# Designing a minibinder against CopC

The target is CopC, a periplasmic copper homeostasis protein from Neisseriales. The site covers strands near its C-terminus, neighbouring loops and a short helical stretch.

Target sequence: MNRRHDRMVRRDASRVAQRNALTPLQETIMKSIRATLALAAATLMLAAGLAQAHAHPHEQNPAPDSTVSAPQEVRIAYTEALEASLSSIKVSDSSGKTLADKSVIDAQDHKVLHLPLPQLAAGQYTVQWVAVAEDGHRTTGKYSFTVK

Starting binder, 63 residues: GEEYEYEDEEYTEKERRFNRKKFRRYRRQYRKYGPASYYANPQFRRFFRFYKRKYPDDYYAAQ

Computed backbone of the complex, before any changes:
Amino acid sequence: MNRRHDRMVRRDASRVAQRNALTPLQETIMKSIRATLALAAATLMLAAGLAQAHAHPHEQNPAPDSTVSAPQEVRIAYTEALEASLSSIKVSDSSGKTLADKSVIDAQDHKVLHLPLPQLAAGQYTVQWVAVAEDGHRTTGKYSFTVK
Amino acid sequence: GEEYEYEDEEYTEKERRFNRKKFRRYRRQYRKYGPASYYANPQFRRFFRFYKRKYPDDYYAAQ
Repeated sequence: MNRRHDRMVRRDASRVAQRNALTPLQETIMKSIRATLALAAATLMLAAGLAQAHAHPHEQNPAPDSTVSAPQEVRIAYTEALEASLSSIKVSDSSGKTLADKSVIDAQDHKVLHLPLPQLAAGQYTVQWVAVAEDGHRTTGKYSFTVK
Repeated sequence: GEEYEYEDEEYTEKERRFNRKKFRRYRRQYRKYGPASYYANPQFRRFFRFYKRKYPDDYYAAQ
């Protein structure tokens, strides 16, 4: 048996145990810090889970209830990025006839939808929209504008 | 006037199929690359919570 090797292994294990051993107070503090961090992380994750990422418009052109001439499109900028394939804008006339419904997401800003319009006669028009945020939440709405 | 609706509407079959594909894609990424892909992407976590709430039978059948 190699006494020098065996004694060195015991001494190293003893020093490692002493250097890694925490006092009872330090151990309690570390447990409290870990518990506090876990609670903060759980609270943040819970708050993020309760925060609804619903998209809603913050800019519409034509604006709701406005009177405009010869609009070329309906543009809506939303508060959240959208799923393009599930989000849309539709424009109908006063009789309920759909006049345009081939909306597209803006290539540079996925919070923005564009709906190209045909030439619109003077009259009142209804915009109906569906916005699906990237987290899956769906919001819908409607408003009107007038063409002079 | 201006009207907004923020309540959940009845999902169409098209939307359900889209969300199922997205769920399956995200689950494959999680299995392949481990939980780091899940924690690095907050939209990933929000989508999983949304999917579990809206389609609980589909969610638990996929476990």

All structures and binding outcomes here come from computational prediction, not bench experiments. Each step mutates the current lead, initially the starting binder. Residues belong to the binder unless marked as the target's.

## Helix 3 and the loop after the strand

Step 1 changes glutamate 7 to aspartate and phenylalanine 50 to threonine. Glu7, in the loop, grazes target Arg138, while Phe50, in helix 3, rests against target Gly136 and His137. This variant is predicted to be a stronger binder than the start and becomes the current lead. Asp7 finds no lasting partner, but Thr50 keeps the packing and hydrogen-bonds to the target's Asp135 backbone. A small hydroxyl side chain plausibly suits that exposed backbone, though the two mutations share the credit.

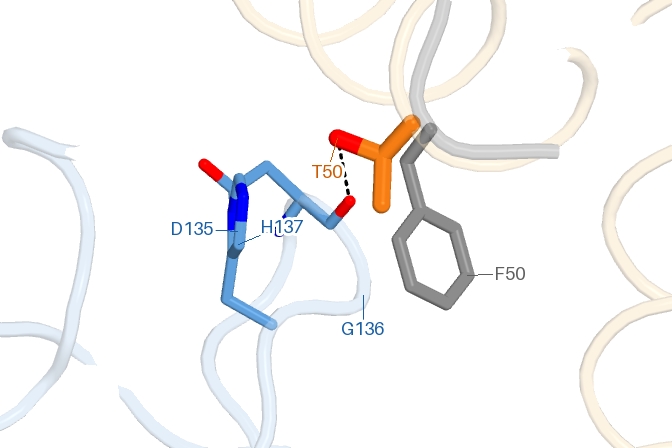
Phenylalanine 50 to threonine beside target Asp135, Gly136 and His137, with the old side chain gray, the new one orange and target residues blue. These views use one predicted model apiece and draw its polar contacts as dashes; a bond that most other predictions lack is treated as absent in the text.

Step 2 changes glutamine 43 to leucine in helix 3, where Gln43 only brushes target Glu134 and Asp135. Against the target, the variant performs better in the model than the current lead, and is carried forward. Leu43 settles against target Glu134. Acidic residues have nonpolar carbons too, and leucine probably covers these better than glutamine does.

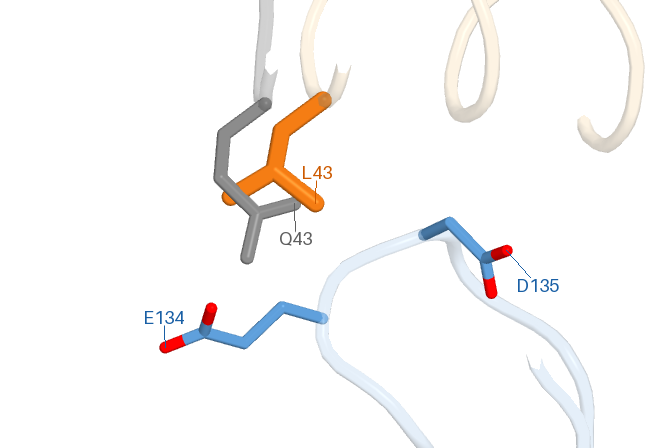
Glutamine 43 to leucine beside target Glu134 and Asp135.

## The N-terminal strand and the approach to helix 1

Step 3 changes glutamate 3 to aspartate and lysine 54 to histidine. Glu3, in the strand, lightly touches target Thr140 and Gly141; Lys54, in helix 3, sits near the like charge of target Arg138. The prediction classes this mutant as strongly affinity-reducing, so it is dropped. The binder repositions: Asp3 pairs backbones with target Lys142, His54 has no stable contact, and Tyr4 and Tyr6 leave target Thr140. Aspartate's poor strand propensity may matter, but neither mutation is isolated.

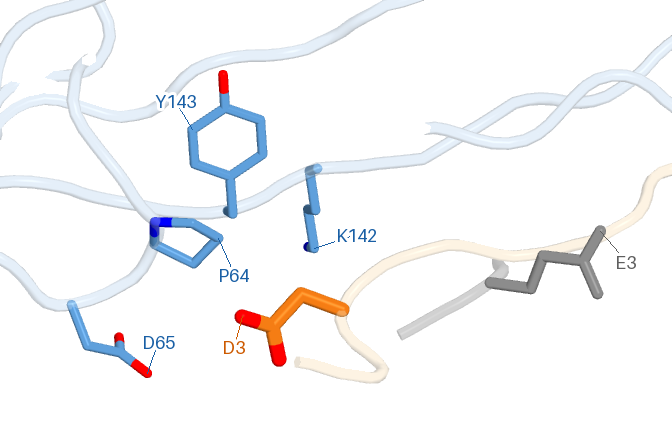
Glutamate 3 to aspartate near target Pro64, Asp65, Lys142 and Tyr143, with the old binder overlaid on the new pose.

Step 4 changes tyrosine 6 to aspartate, replacing a strand residue that lies on target Val130 and Thr140. The model flags this as probably looser than the current lead, which stays. Asp6 holds no contact, and Tyr4 loses target Gln128 and Thr140. A short polar side chain likely cannot cover the sheet as a ring does.

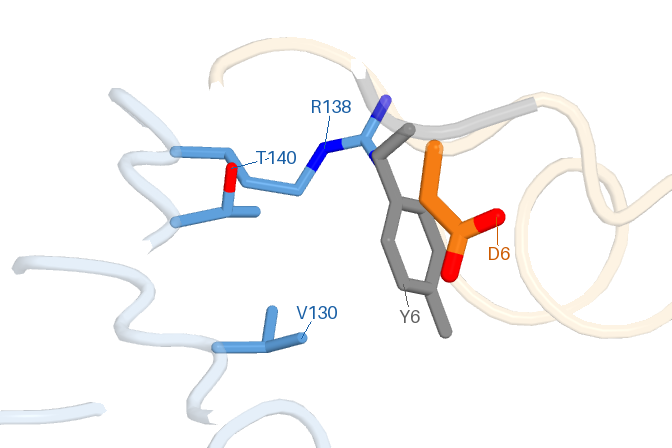
Tyrosine 6 to aspartate near target Val130, Arg138 and Thr140.

Step 5 changes tyrosine 11 to tryptophan, threonine 12 to aspartate and arginine 46 to histidine. Tyr11, in the loop, touches target Leu86, Val130 and Arg138 and hydrogen-bonds to the Leu86 backbone. Its neighbour Thr12 skims target Arg138, and Arg46, in helix 3, salt-bridges target Asp135. The variant is predicted to be a much weaker binder and is discarded. The model cannot place it reliably. Losing the tyrosine hydroxyl or the arginine charge could each be responsible.

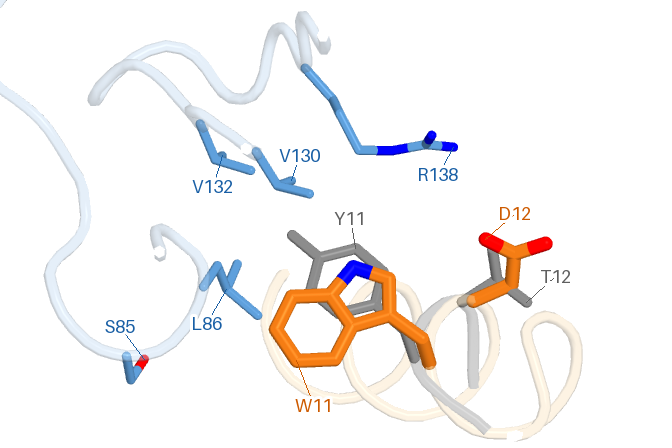
Tyrosine 11 to tryptophan and threonine 12 to aspartate, overlaid on the earlier pose near target Ser85, Leu86, Val130, Val132 and Arg138.

Step 6 changes tyrosine 4 to tryptophan. Tyr4 lies across target Gln128, Thr140, Gly141 and Lys142, with a backbone hydrogen bond to Thr140. In the prediction it performs far worse than the current lead and is set aside. The binder moves, putting Trp4 against target His56, Pro57 and Trp129. Gly1 and Glu2 gain contacts, but Tyr6 loses target Thr140 and Tyr11 loses target Leu86. The larger ring may fit poorly, although the contacts alone don't explain so large a drop.

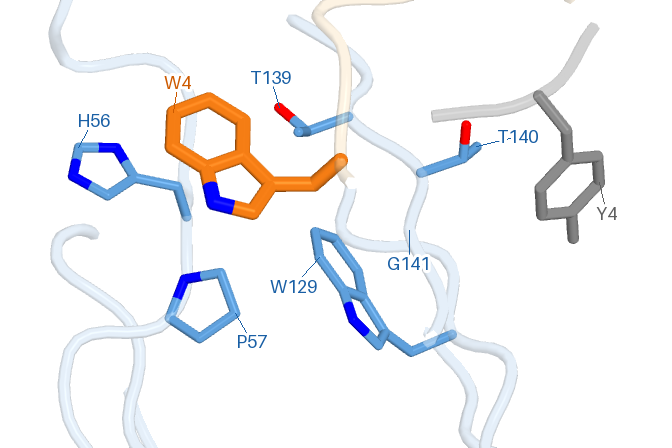
Tyrosine 4 to tryptophan near target His56, Pro57, Trp129 and Thr139 to Gly141, with the old binder overlaid on the new pose.

Step 7 changes glutamate 15 to tyrosine in helix 1. Glu15 leans on target Leu86 and salt-bridges target Arg138. This mutant is computed to be strongly affinity-reducing and is not kept. No trustworthy binding arrangement emerges. The site probably needs a carboxylate that reaches the arginine, which tyrosine cannot supply.

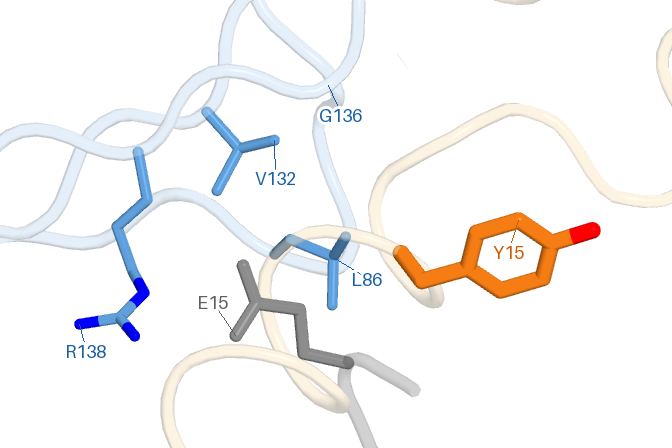
Glutamate 15 to tyrosine, overlaid on the earlier pose near target Leu86, Val132, Gly136 and Arg138.

Step 8 changes glycine 1 to aspartate at the N-terminus, which only just reaches target Lys142 and Tyr143. The model flags it as probably indistinguishable from the current lead, which remains. Asp1 makes no persistent contact and Tyr4 loses target Gln128. The terminus seems too loosely held for the added charge to matter.

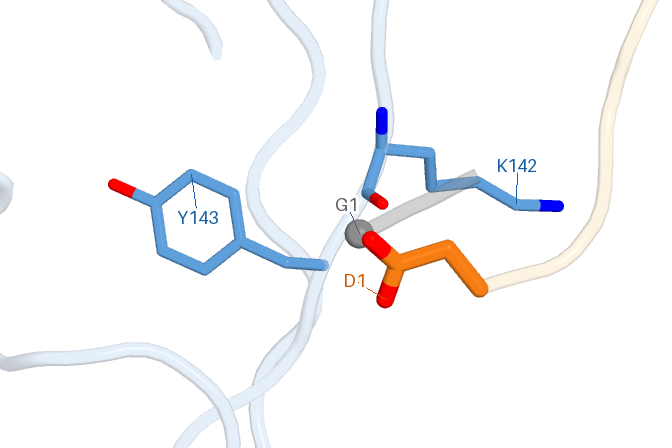
Glycine 1 to aspartate near target Lys142 and Tyr143, with the old binder overlaid on the new pose.

Step 9 changes glutamate 3 to asparagine and tyrosine 11 to valine. Glu3 grazes target Thr140 and Gly141, and Tyr11 spans target Leu86, Val130 and Arg138. The variant is expected to bind much more weakly and is dropped. Asn3 hardly meets target Thr140, Val11 loses the tyrosine's contacts, and Tyr4 and Tyr6 slip off Thr140. Valine is probably too short, though Asn3 may also unsettle the strand.

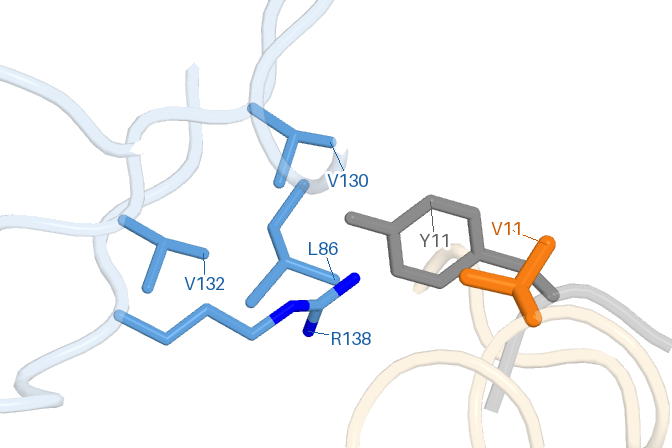
Tyrosine 11 to valine near target Leu86, Val130, Val132 and Arg138.

## Around target Gly136, His137 and Arg138

Step 10 changes glutamate 10 to tyrosine, asparagine 19 to histidine and lysine 54 to arginine. Glu10 in the loop and Asn19 in helix 1 have no regular partners, and Lys54 is near target Arg138. The variant performs better in the model and becomes the current lead. Tyr10 lies against target Arg138, His19 touches target Leu86 and Gly136, and Arg54 hydrogen-bonds to the Gly136 backbone. Any of these could account for the gain.

The binder also resettles: Tyr4 and Tyr6 leave target Thr140, while Gly1 and Glu2 engage target Asp65, Gln60 and Pro64. Similar movement accompanied the tryptophan in step 6, so it is not harmful in itself.

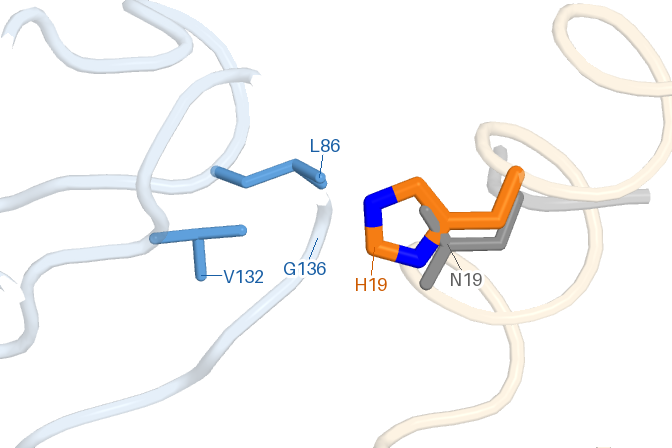
Asparagine 19 to histidine beside target Leu86, Val132 and Gly136.

Step 11 changes tyrosine 6 to asparagine, lysine 22 to arginine and threonine 50 to asparagine. Tyr6 now touches target His54 and Thr139. Lys22, in helix 1, salt-bridges target Glu83 and hydrogen-bonds to the target's Glu134 backbone. Thr50 nestles against target Asp135 to His137, hydrogen-bonding to both. The predicted class is strongly affinity-reducing, so the lead stands. Asn6 touches target His137 instead, Arg22 keeps only the salt bridge, and Asn50 only the Asp135 backbone bond. Asp8 also loses target His54. The cost may be spread across all three sites.

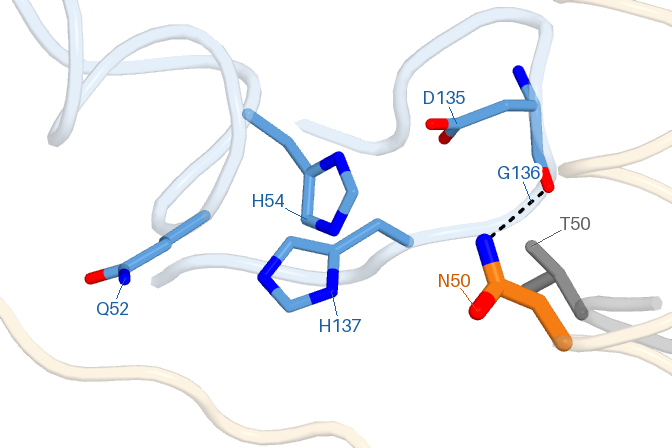
Threonine 50 to asparagine near target Gln52, His54 and Asp135 to His137.

Step 12 changes aspartate 7 to tyrosine. Asp7 now pairs backbones with target Arg138, salt-bridges its side chain and touches target Thr140. The model flags the variant as probably looser than the current lead, and it is not kept. Tyr7 retains only the backbone bond, and Asp8 loses its hydrogen bond to target His137. The missing charge pair is the likely cause.

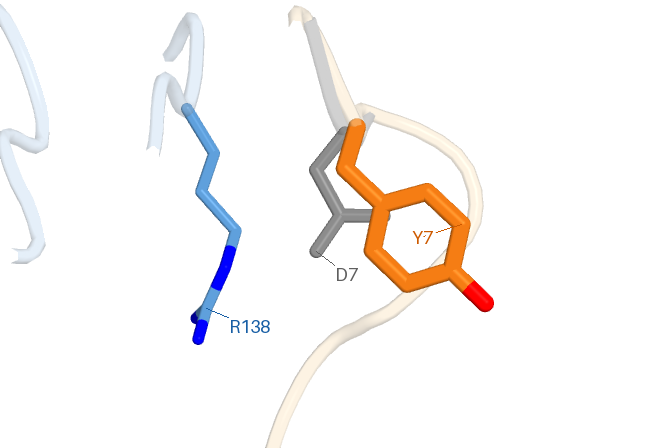
Aspartate 7 to tyrosine beside target Arg138, with the old binder overlaid on the new pose.

Step 13 changes glutamate 3 to asparagine, glutamate 15 to aspartate and arginine 45 to histidine. Glu3 pairs backbones with target Lys142, Glu15 contacts target Leu86 and Arg138, and Arg45, in helix 3, has no partner. The variant is predicted to be a far weaker binder and is discarded. Asn3 keeps the pairing and His45 stays uninvolved, but Asp15 loses the salt bridge and scarcely reaches target Leu86. Alongside step 7, this suggests that length matters as well as charge, though position 15 is not isolated here.

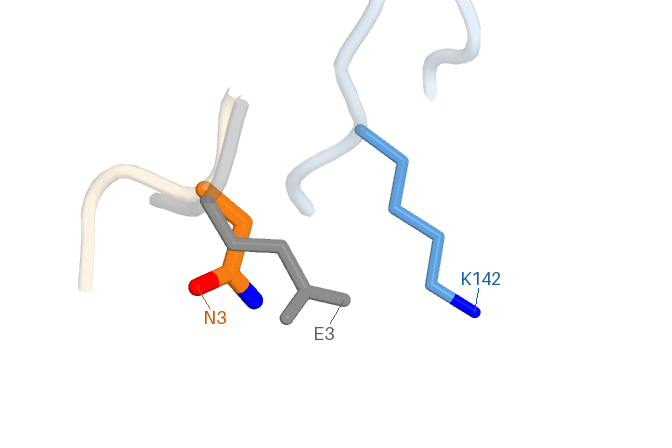
Glutamate 3 to asparagine beside target Lys142.

Step 14 changes glutamate 5 to tyrosine, glutamine 29 to tyrosine and threonine 50 to arginine. Glu5 pairs backbones with target Thr140, Gln29 in helix 1 makes no contact, and Thr50 sits on target Asp135 to His137. In the model this performs far worse than the current lead, which is retained. Tyr5 adds a hydrogen bond to target Thr140, Tyr29 stays free, and Arg50 salt-bridges target Asp135. However, Asp7 loses target Thr140 and Asp8 loses packing with target His54 and His137, which may outweigh the additions.

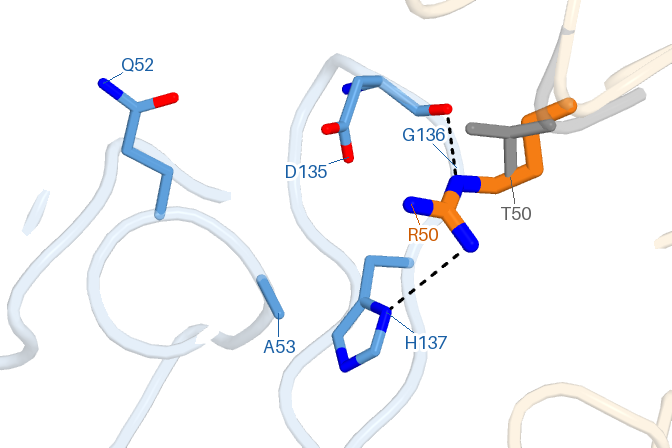
Threonine 50 to arginine near target Gln52, Ala53 and Asp135 to His137.

## The N-terminus and the histidine patch

Step 15 changes glycine 1 to alanine, where the backbone hydrogen-bonds to target Asp65. The mutant is computed to be affinity-neutral, and the lead is unchanged. Ala1 makes the same bond, which presumably needs no help from a side chain.

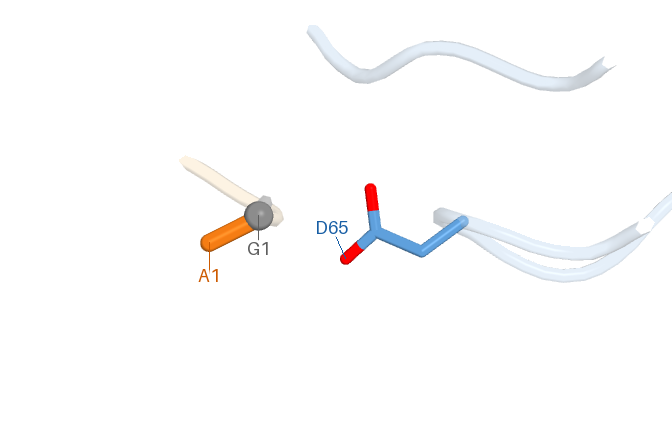
Glycine 1 to alanine beside target Asp65.

Step 16 changes glycine 1 to isoleucine, aspartate 8 to histidine and lysine 22 to arginine. Gly1 bonds to target Asp65, and Lys22 to target Glu83 and Glu134. Asp8, in the loop, hydrogen-bonds to target His54, His137 and the Arg138 backbone. The model flags this as probably much looser, so it is dropped. It yields no dependable complex. Disrupting the Asp8 network is a plausible cause, but the other mutations cannot be excluded.

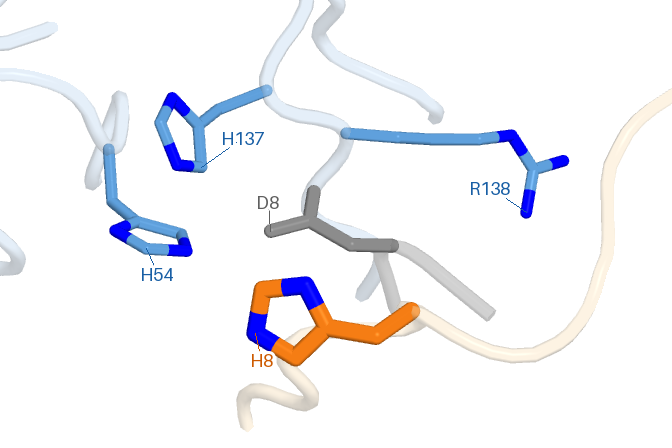
Aspartate 8 to histidine near target His54, His137 and Arg138.

Step 17 changes threonine 50 to arginine alone, replacing the residue that hydrogen-bonds to target Asp135 and His137. This variant is predicted to bind much more weakly than the current lead and is not kept. Arg50 gains a salt bridge to target Asp135 but loses the His137 hydrogen bond, while Asp7 and Asp8 shed contacts. Its bulk probably disturbs that loop, and this mutation could by itself explain step 14.

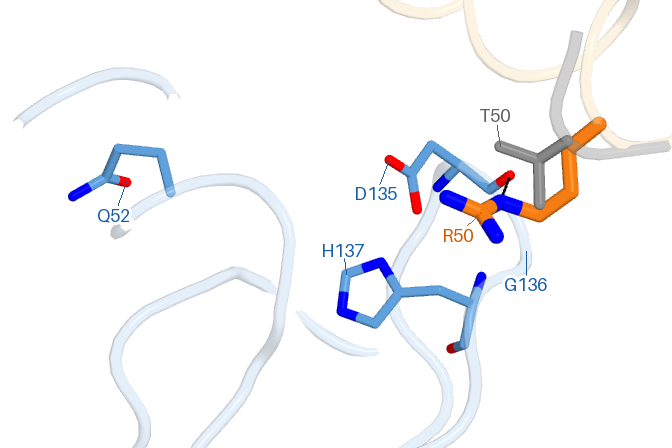
Threonine 50 to arginine near target Gln52 and Asp135 to His137.

## What CopC wants from a binder

The best design comes from step 10 and carries Asp7, Tyr10, His19, Leu43, Thr50 and Arg54. It is predicted to bind far better than the start, with a confidently modelled interface.

Final sequence: GEEYEYDDEYYTEKERRFHRKKFRRYRRQYRKYGPASYYANPLFRRFFRTYKRRYPDDYYAAQ

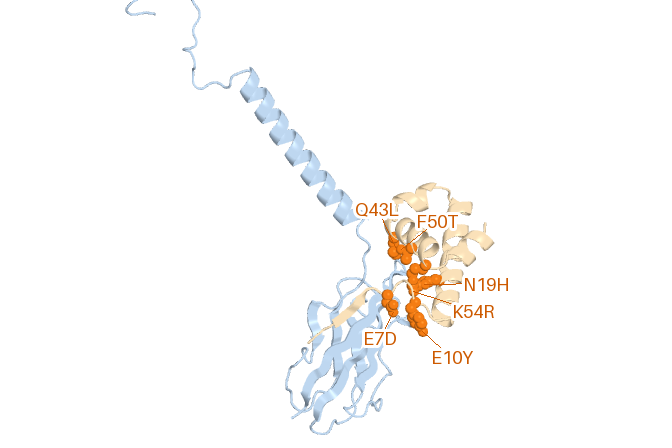
The final complex, with the target pale blue, the binder pale orange and side chains that differ from the start as orange spheres.

The predictions favor a strand paired with target Arg138, Thr140 and Lys142, with tyrosines at positions 4 and 6. They favor acidic Asp7 and Glu15 around target Arg138, and Asp8 between target His54 and His137. Helix 1 covers target Leu86 with Phe18 and His19, while Lys22 meets target Glu83. Along target Glu134 to His137, the preferred set is nonpolar Leu43, positive Arg46, compact Thr50 and backbone-binding Arg54.

The model disfavors tyrosine in place of the acids at 7 or 15, aspartate at 6, tryptophan at 4 and arginine at 50, despite that arginine's extra salt bridge. Glu3, Asp8, Tyr11 and Lys22 are safest left alone, though they were only changed in combinations. Position 1 tolerates alanine or aspartate without predicted benefit.